Redesigning an antibody Fv against a KTSC domain-containing protein from Pseudonocardiaceae

Target (residues unprefixed): MLVRRQAVSSTSIASVGYDAGSSTLEVEFRNGHVYQYLEVAKRVYWELMSSESVGAYLNREIRDQHEFRRVR

Starting Fv (heavy chain H:, light chain L:, each numbered sequentially): VH: EVKLVESGGGLVKPGGSLKLSCAASGFTLSDSFMSWVRQTADKRLEWVASIDNFGVIDYSGSVKGRFTISRDIARNILYLQMSSLRSEDTAMYYCARALTLKVALAYWGQGTLVTVSA VL: DVVVTQTPLSLPVSLGDQASISCRSSQSLVTRSGNTFLEWYLQKPGQSPKLLIYKVSNRYSGVPDRFSGSGSGTDFTLKISRVEAEDLGVYYCFQTTVDPDTFGGGTKLEIK

All structures and binding effects here are computed predictions, not experimental measurements.

1. Q: H:F54 in CDR-H2 packs on Q6 and M49 and hydrogen-bonds to R4 through its backbone; L:F37 in CDR-L1 lies against R43 and E47. Is H:F54->N/L:F37->Y harmful or helpful to the complex?

A: Helpful, by prediction, and this becomes the template. H:N54 keeps only Q6, while L:Y37 keeps its packing and adds a hydrogen bond to E47. A hydroxyl beside that carboxylate plausibly helps, though neither change is tested alone.

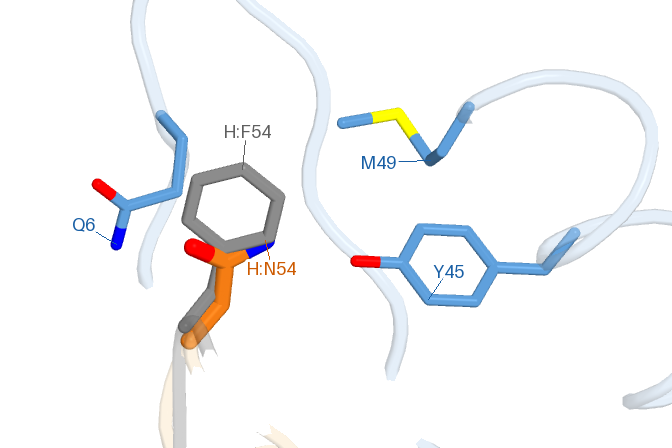
H:F54->N near Q6, Y45 and M49, with the old side chain gray, the new one orange and the target blue. These views use one predicted model apiece and draw its polar contacts as dashes; the text goes by what most predictions agree on, which may be fewer bonds.

2. Q: L:S33 in CDR-L1 and L:Y37 both hydrogen-bond to E47, and L:D101 in CDR-L3 grazes K42. Does L:S33->Q/L:Y37->H/L:D101->S make the association less stable?

A: Yes, predicted stability falls. L:Q33 contacts E47 and Y57, but L:H37 leaves E47 for R43 and L:S101 has no lasting contact. Losing the tyrosine's bond and an acid near K42 may both cost something.

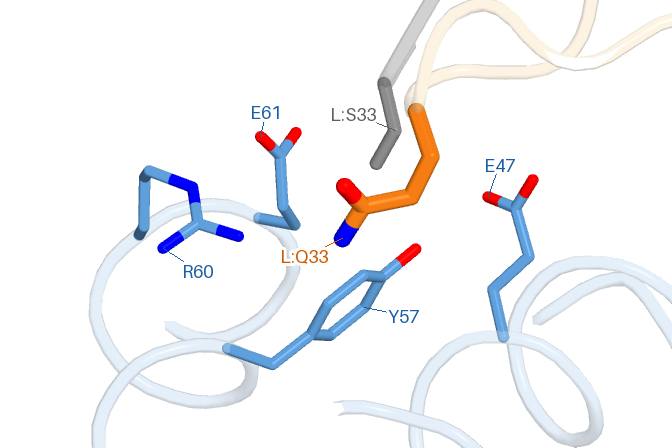
L:S33->Q with E47, Y57, R60 and E61.

3. Q: H:D52 in CDR-H2 rests on W46. In CDR-L1, L:T31 and L:Y37 bond to E47, and L:R32 reaches E61, Q65 and H66. How does H:D52->E/L:T31->R/L:R32->M/L:Y37->R affect recognition?

A: Predicted recognition suffers badly. No reliable pose emerges, so any explanation is tentative; two new arginines might crowd the area around R43.

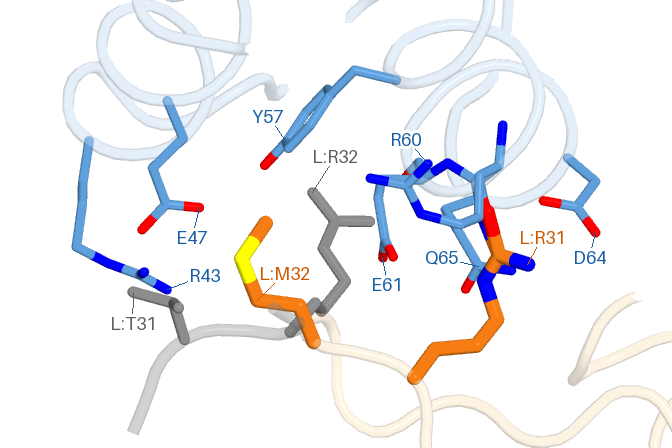
L:R32->M and L:T31->R with R43, E47, Y57, R60, E61, D64 and Q65.

4. Q: H:N54 touches Q6, and L:T96 in CDR-L3 hydrogen-bonds to R43 through backbone and side chain. Does H:N54->E/L:T96->V confer improved recognition?

A: No, it is predicted to be much worse, and the binder's placement is uncertain. Valine matches threonine's shape but lacks its hydroxyl, which may matter, as may the new charge near Q6.

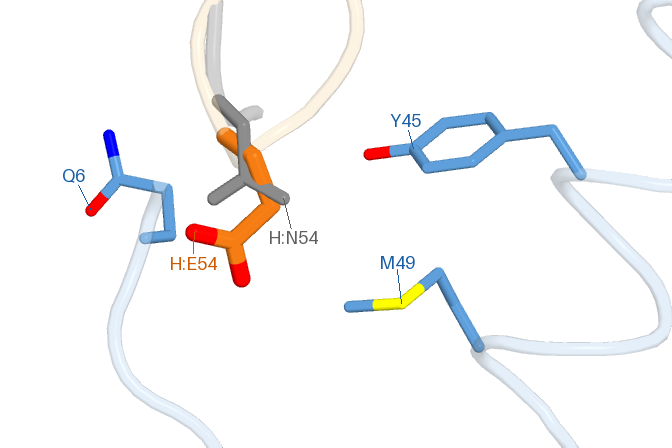
H:N54->E with Q6, Y45 and M49.

5. Q: H:V56 in CDR-H2 packs on Y45, L:R32 meets E61, Q65 and H66, and L:Y37 spans R43 and E47. Would swapping the template for H:V56->Y/L:R32->H/L:Y37->G improve our hit?

A: No, it is a large predicted setback, with no trustworthy pose. Glycine removes the whole ring at L:37, possibly leaving a gap.

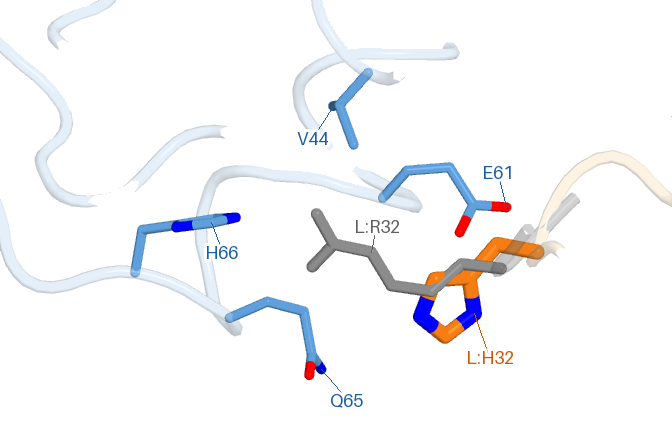
L:R32->H, laid onto the template's pose, with V44, E61, Q65 and H66.

6. Q: H:N54 touches Q6, H:L101 in CDR-H3 packs on W46, and L:S33 and L:Y37 bond to E47. Is H:N54->H/H:L101->I/L:S33->F/L:Y37->V harmful or helpful?

A: Very harmful, by prediction, and the model settles on no dependable complex. Removing two hydroxyl partners of E47 is one possible cause.

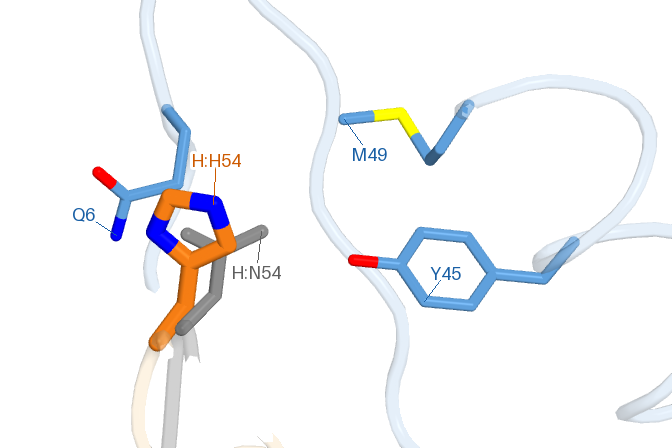
H:N54->H, laid onto the template's pose, with Q6, Y45 and M49.

7. Q: In CDR-H3, H:K102 packs on R43 and W46, with a backbone bond to R43, which H:V103 only brushes. L:T31 bonds to E47. Does H:K102->F/H:V103->L/L:T31->R make the association less stable?

A: No, predicted stability rises, giving a new template. H:F102 keeps the backbone bond, H:L103 reaches W46, and L:R31 packs on R43. L:R32 trades H66 for a salt bridge with E61. The longer leucine and the removal of a positive charge beside R43 could both contribute.

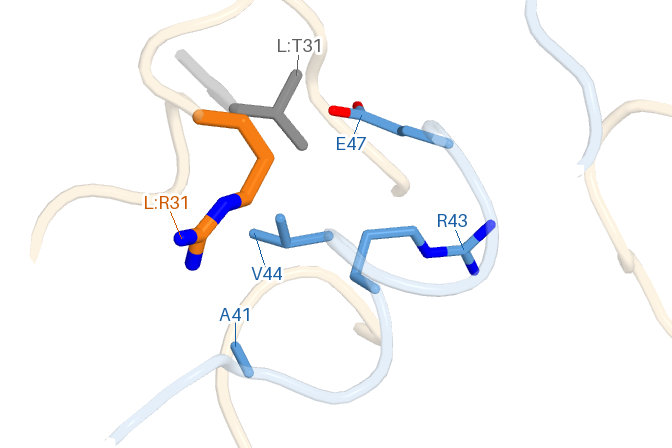
L:T31->R with A41, R43, V44 and E47.

8. Q: H:F102 bonds to R43 and H:L103 packs on W46. L:V30 in CDR-L1 has no steady contact, and L:T97 in CDR-L3 skims R43. What does H:F102->G/H:L103->W/L:V30->L/L:T97->S do to recognition?

A: Modelled recognition suffers. H:W103 covers R43, W46, E47 and S50, but H:G102 loses the backbone bond and L:R31 leaves R43. Glycine may loosen the loop enough to outweigh the wider contact.

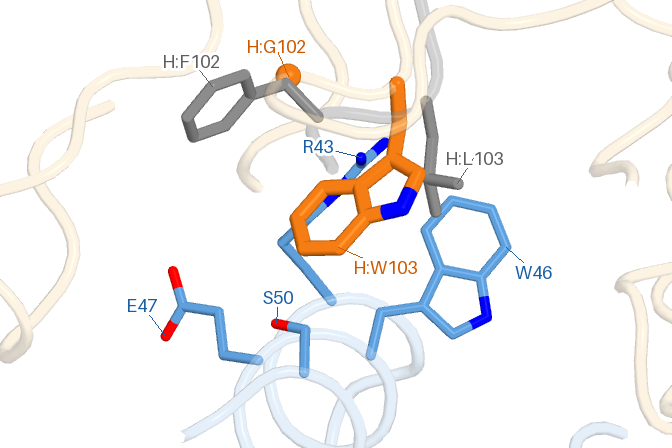
H:L103->W and H:F102->G with R43, W46, E47 and S50.

9. Q: H:F102 and L:R31 contact R43, while L:N35 in CDR-L1 and L:Y37 bond to E47. Does H:F102->R/L:R31->T/L:N35->T/L:Y37->F confer improved recognition?

A: No, predicted recognition worsens sharply. H:R102 keeps the backbone bond and touches S50, but both bonds to E47 vanish, and H:D52 and H:L103 lose interactions with W46. Depriving E47 of donors is a likely contributor.

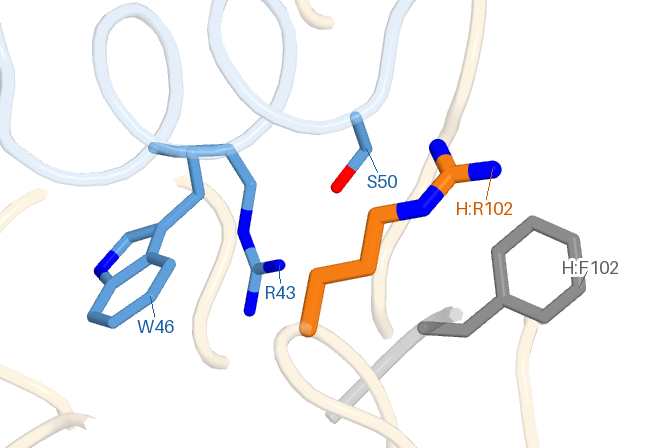
H:F102->R with R43, W46 and S50.

10. Q: L:R31 packs on R43, L:R32 pairs with E61, and L:Y37 bonds to E47. Would swapping the template for L:R31->D/L:R32->A/L:Y37->F improve our hit?

A: No, the prediction is a major setback without a credible pose. CDR-L1 loses two positive charges and gains an acid, which probably suits E47 and E61 poorly.

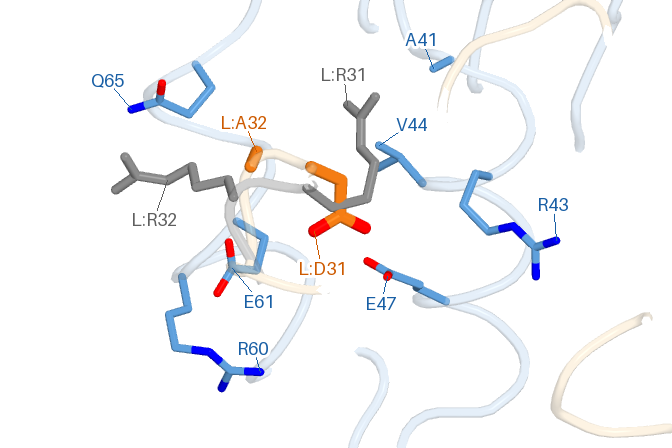
L:R32->A and L:R31->D, laid onto the template's pose, with A41, R43, V44, E47, R60, E61 and Q65.

11. Q: L:R32 contacts E61 and Q65, and L:Y37 contacts R43 and E47. Is L:R32->Y/L:Y37->V harmful or helpful?

A: Strongly harmful in the model. L:Y32 keeps only Q65 and L:V37 only R43. L:R31 gains a salt bridge with E47, apparently too little to replace the bonds lost from L:Y37 and L:S33.

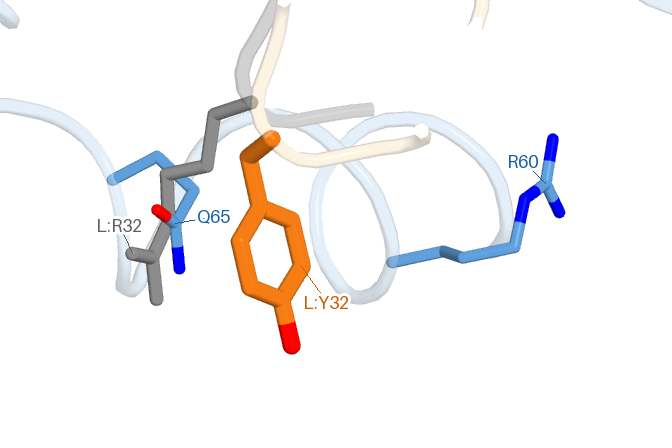
L:R32->Y with R60 and Q65, the template laid onto the new pose.

12. Q: L:R32 forms a salt bridge with E61, and L:S33 bonds to E47. Does L:R32->T/L:S33->N make the association less stable?

A: No, predicted stability is about the same, and the template stays. L:T32 hydrogen-bonds to E61, L:N33 keeps the E47 bond, and L:R31 pairs with E47. Arginine at L:32 seems dispensable when both acids retain polar partners.

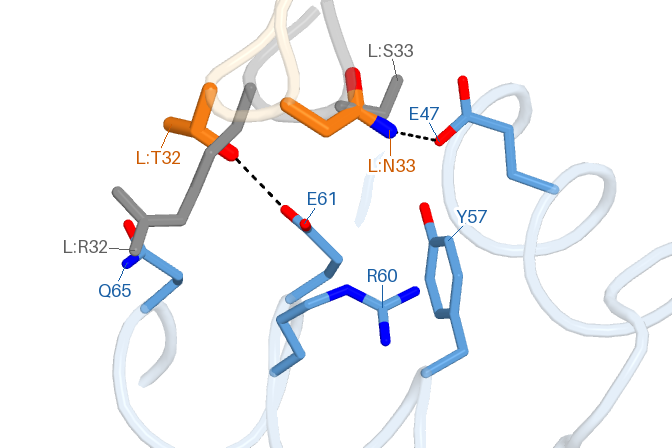
L:R32->T and L:S33->N with E47, Y57, R60, E61 and Q65.

13. Q: H:F33 in CDR-H1 packs on W46. In CDR-L3, L:T96 bonds to R43, and L:D99 touches A41 and bonds to K42's backbone. How does H:F33->L/L:T96->D/L:D99->H affect recognition?

A: Predicted recognition suffers greatly, and the pose shifts. H:L33 still meets W46 and L:D96 forms a salt bridge with R43, but L:H99 loses contact. The new bridge may not repay the lost hold on K42.

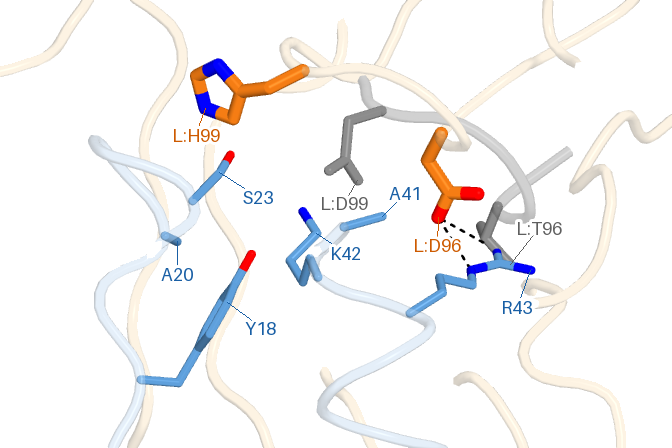
L:D99->H and L:T96->D with Y18, A20, S23, A41, K42 and R43.

14. Q: L:S33 and L:Y37 bond to E47, and L:T96 to R43. Does L:S33->H/L:Y37->N/L:T96->Y confer improved recognition?

A: No, computed recognition is far worse. L:H33 lies against R60 and E61, L:N37 bonds to E47 without the ring's packing, and L:Y96 hardly reaches R43. L:N35 also releases E47, suggesting that the network around R43 and E47 has unravelled.

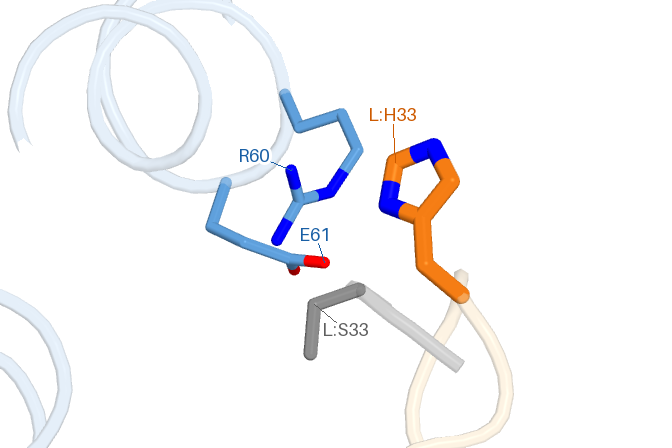
L:S33->H with R60 and E61, the template laid onto the new pose.

15. Q: H:F33 packs on W46, while H:A98 and H:L101 in CDR-H3, like L:V30, have no steady contact. Would swapping the template for H:F33->I/H:A98->I/H:L101->D/L:V30->L improve our hit?

A: Yes, it is a predicted improvement and becomes the template. Both isoleucines pack on W46, joined by H:S50 and H:D52, while H:D101 and L:L30 stay clear of the target. A snugger pocket around W46 may explain the gain, despite the loss of L:R32's salt bridge.

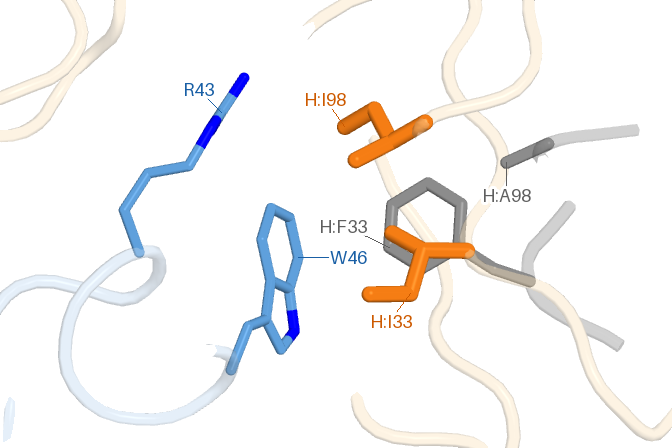
H:F33->I and H:A98->I with R43 and W46.

16. Q: H:D52 hydrogen-bonds to W46, H:L103 packs on R43, W46 and E47, and L:F94 in CDR-L3 grazes R43. Is H:D52->T/H:L103->G/L:F94->W harmful or helpful?

A: Harmful, by prediction, so the template stays. H:T52 touches W46 without the bond, H:G103 keeps only a backbone bond to R43, and L:W94 makes no stable contact. W46 is probably less well enclosed.

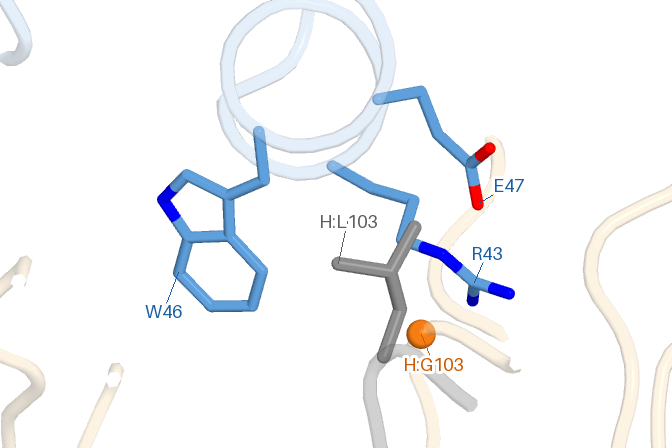
H:L103->G with R43, W46 and E47.

The best design combines trials 1, 7 and 15 and is predicted to bind far better than the start: VH: EVKLVESGGGLVKPGGSLKLSCAASGFTLSDSIMSWVRQTADKRLEWVASIDNNGVIDYSGSVKGRFTISRDIARNILYLQMSSLRSEDTAMYYCARILTDFLALAYWGQGTLVTVSA VL: DVVVTQTPLSLPVSLGDQASISCRSSQSLLRRSGNTYLEWYLQKPGQSPKLLIYKVSNRYSGVPDRFSGSGSGTDFTLKISRVEAEDLGVYYCFQTTVDPDTFGGGTKLEIK

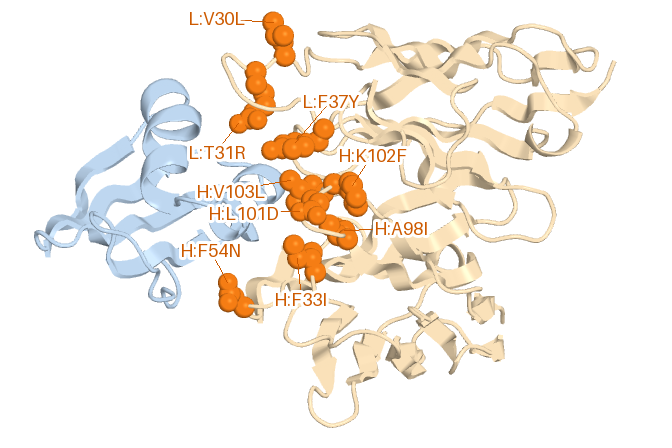
The final complex, target pale blue and binder pale orange, with side chains that differ from the start as orange spheres.

The predictions favor a binder that grips the target helix carrying K42, R43, W46 and E47. W46 suits aliphatic side chains at H:33, H:98 and H:103, plus a hydrogen bond from H:D52. K42 suits acids at H:58, L:99 and L:101, the last also pairing with R43. E47 suits donors at L:35 and L:37 and a positive charge at L:55. Polar residues at L:32 and L:33 engage the neighbouring R60 to Q65 stretch.

The predictions argue against stripping E47 of partners, removing acids near K42, or putting glycine at H:102 or H:103. Every variant replacing L:Y37 or L:T96 fares worse, although each carries other changes, so these preferences remain inferences.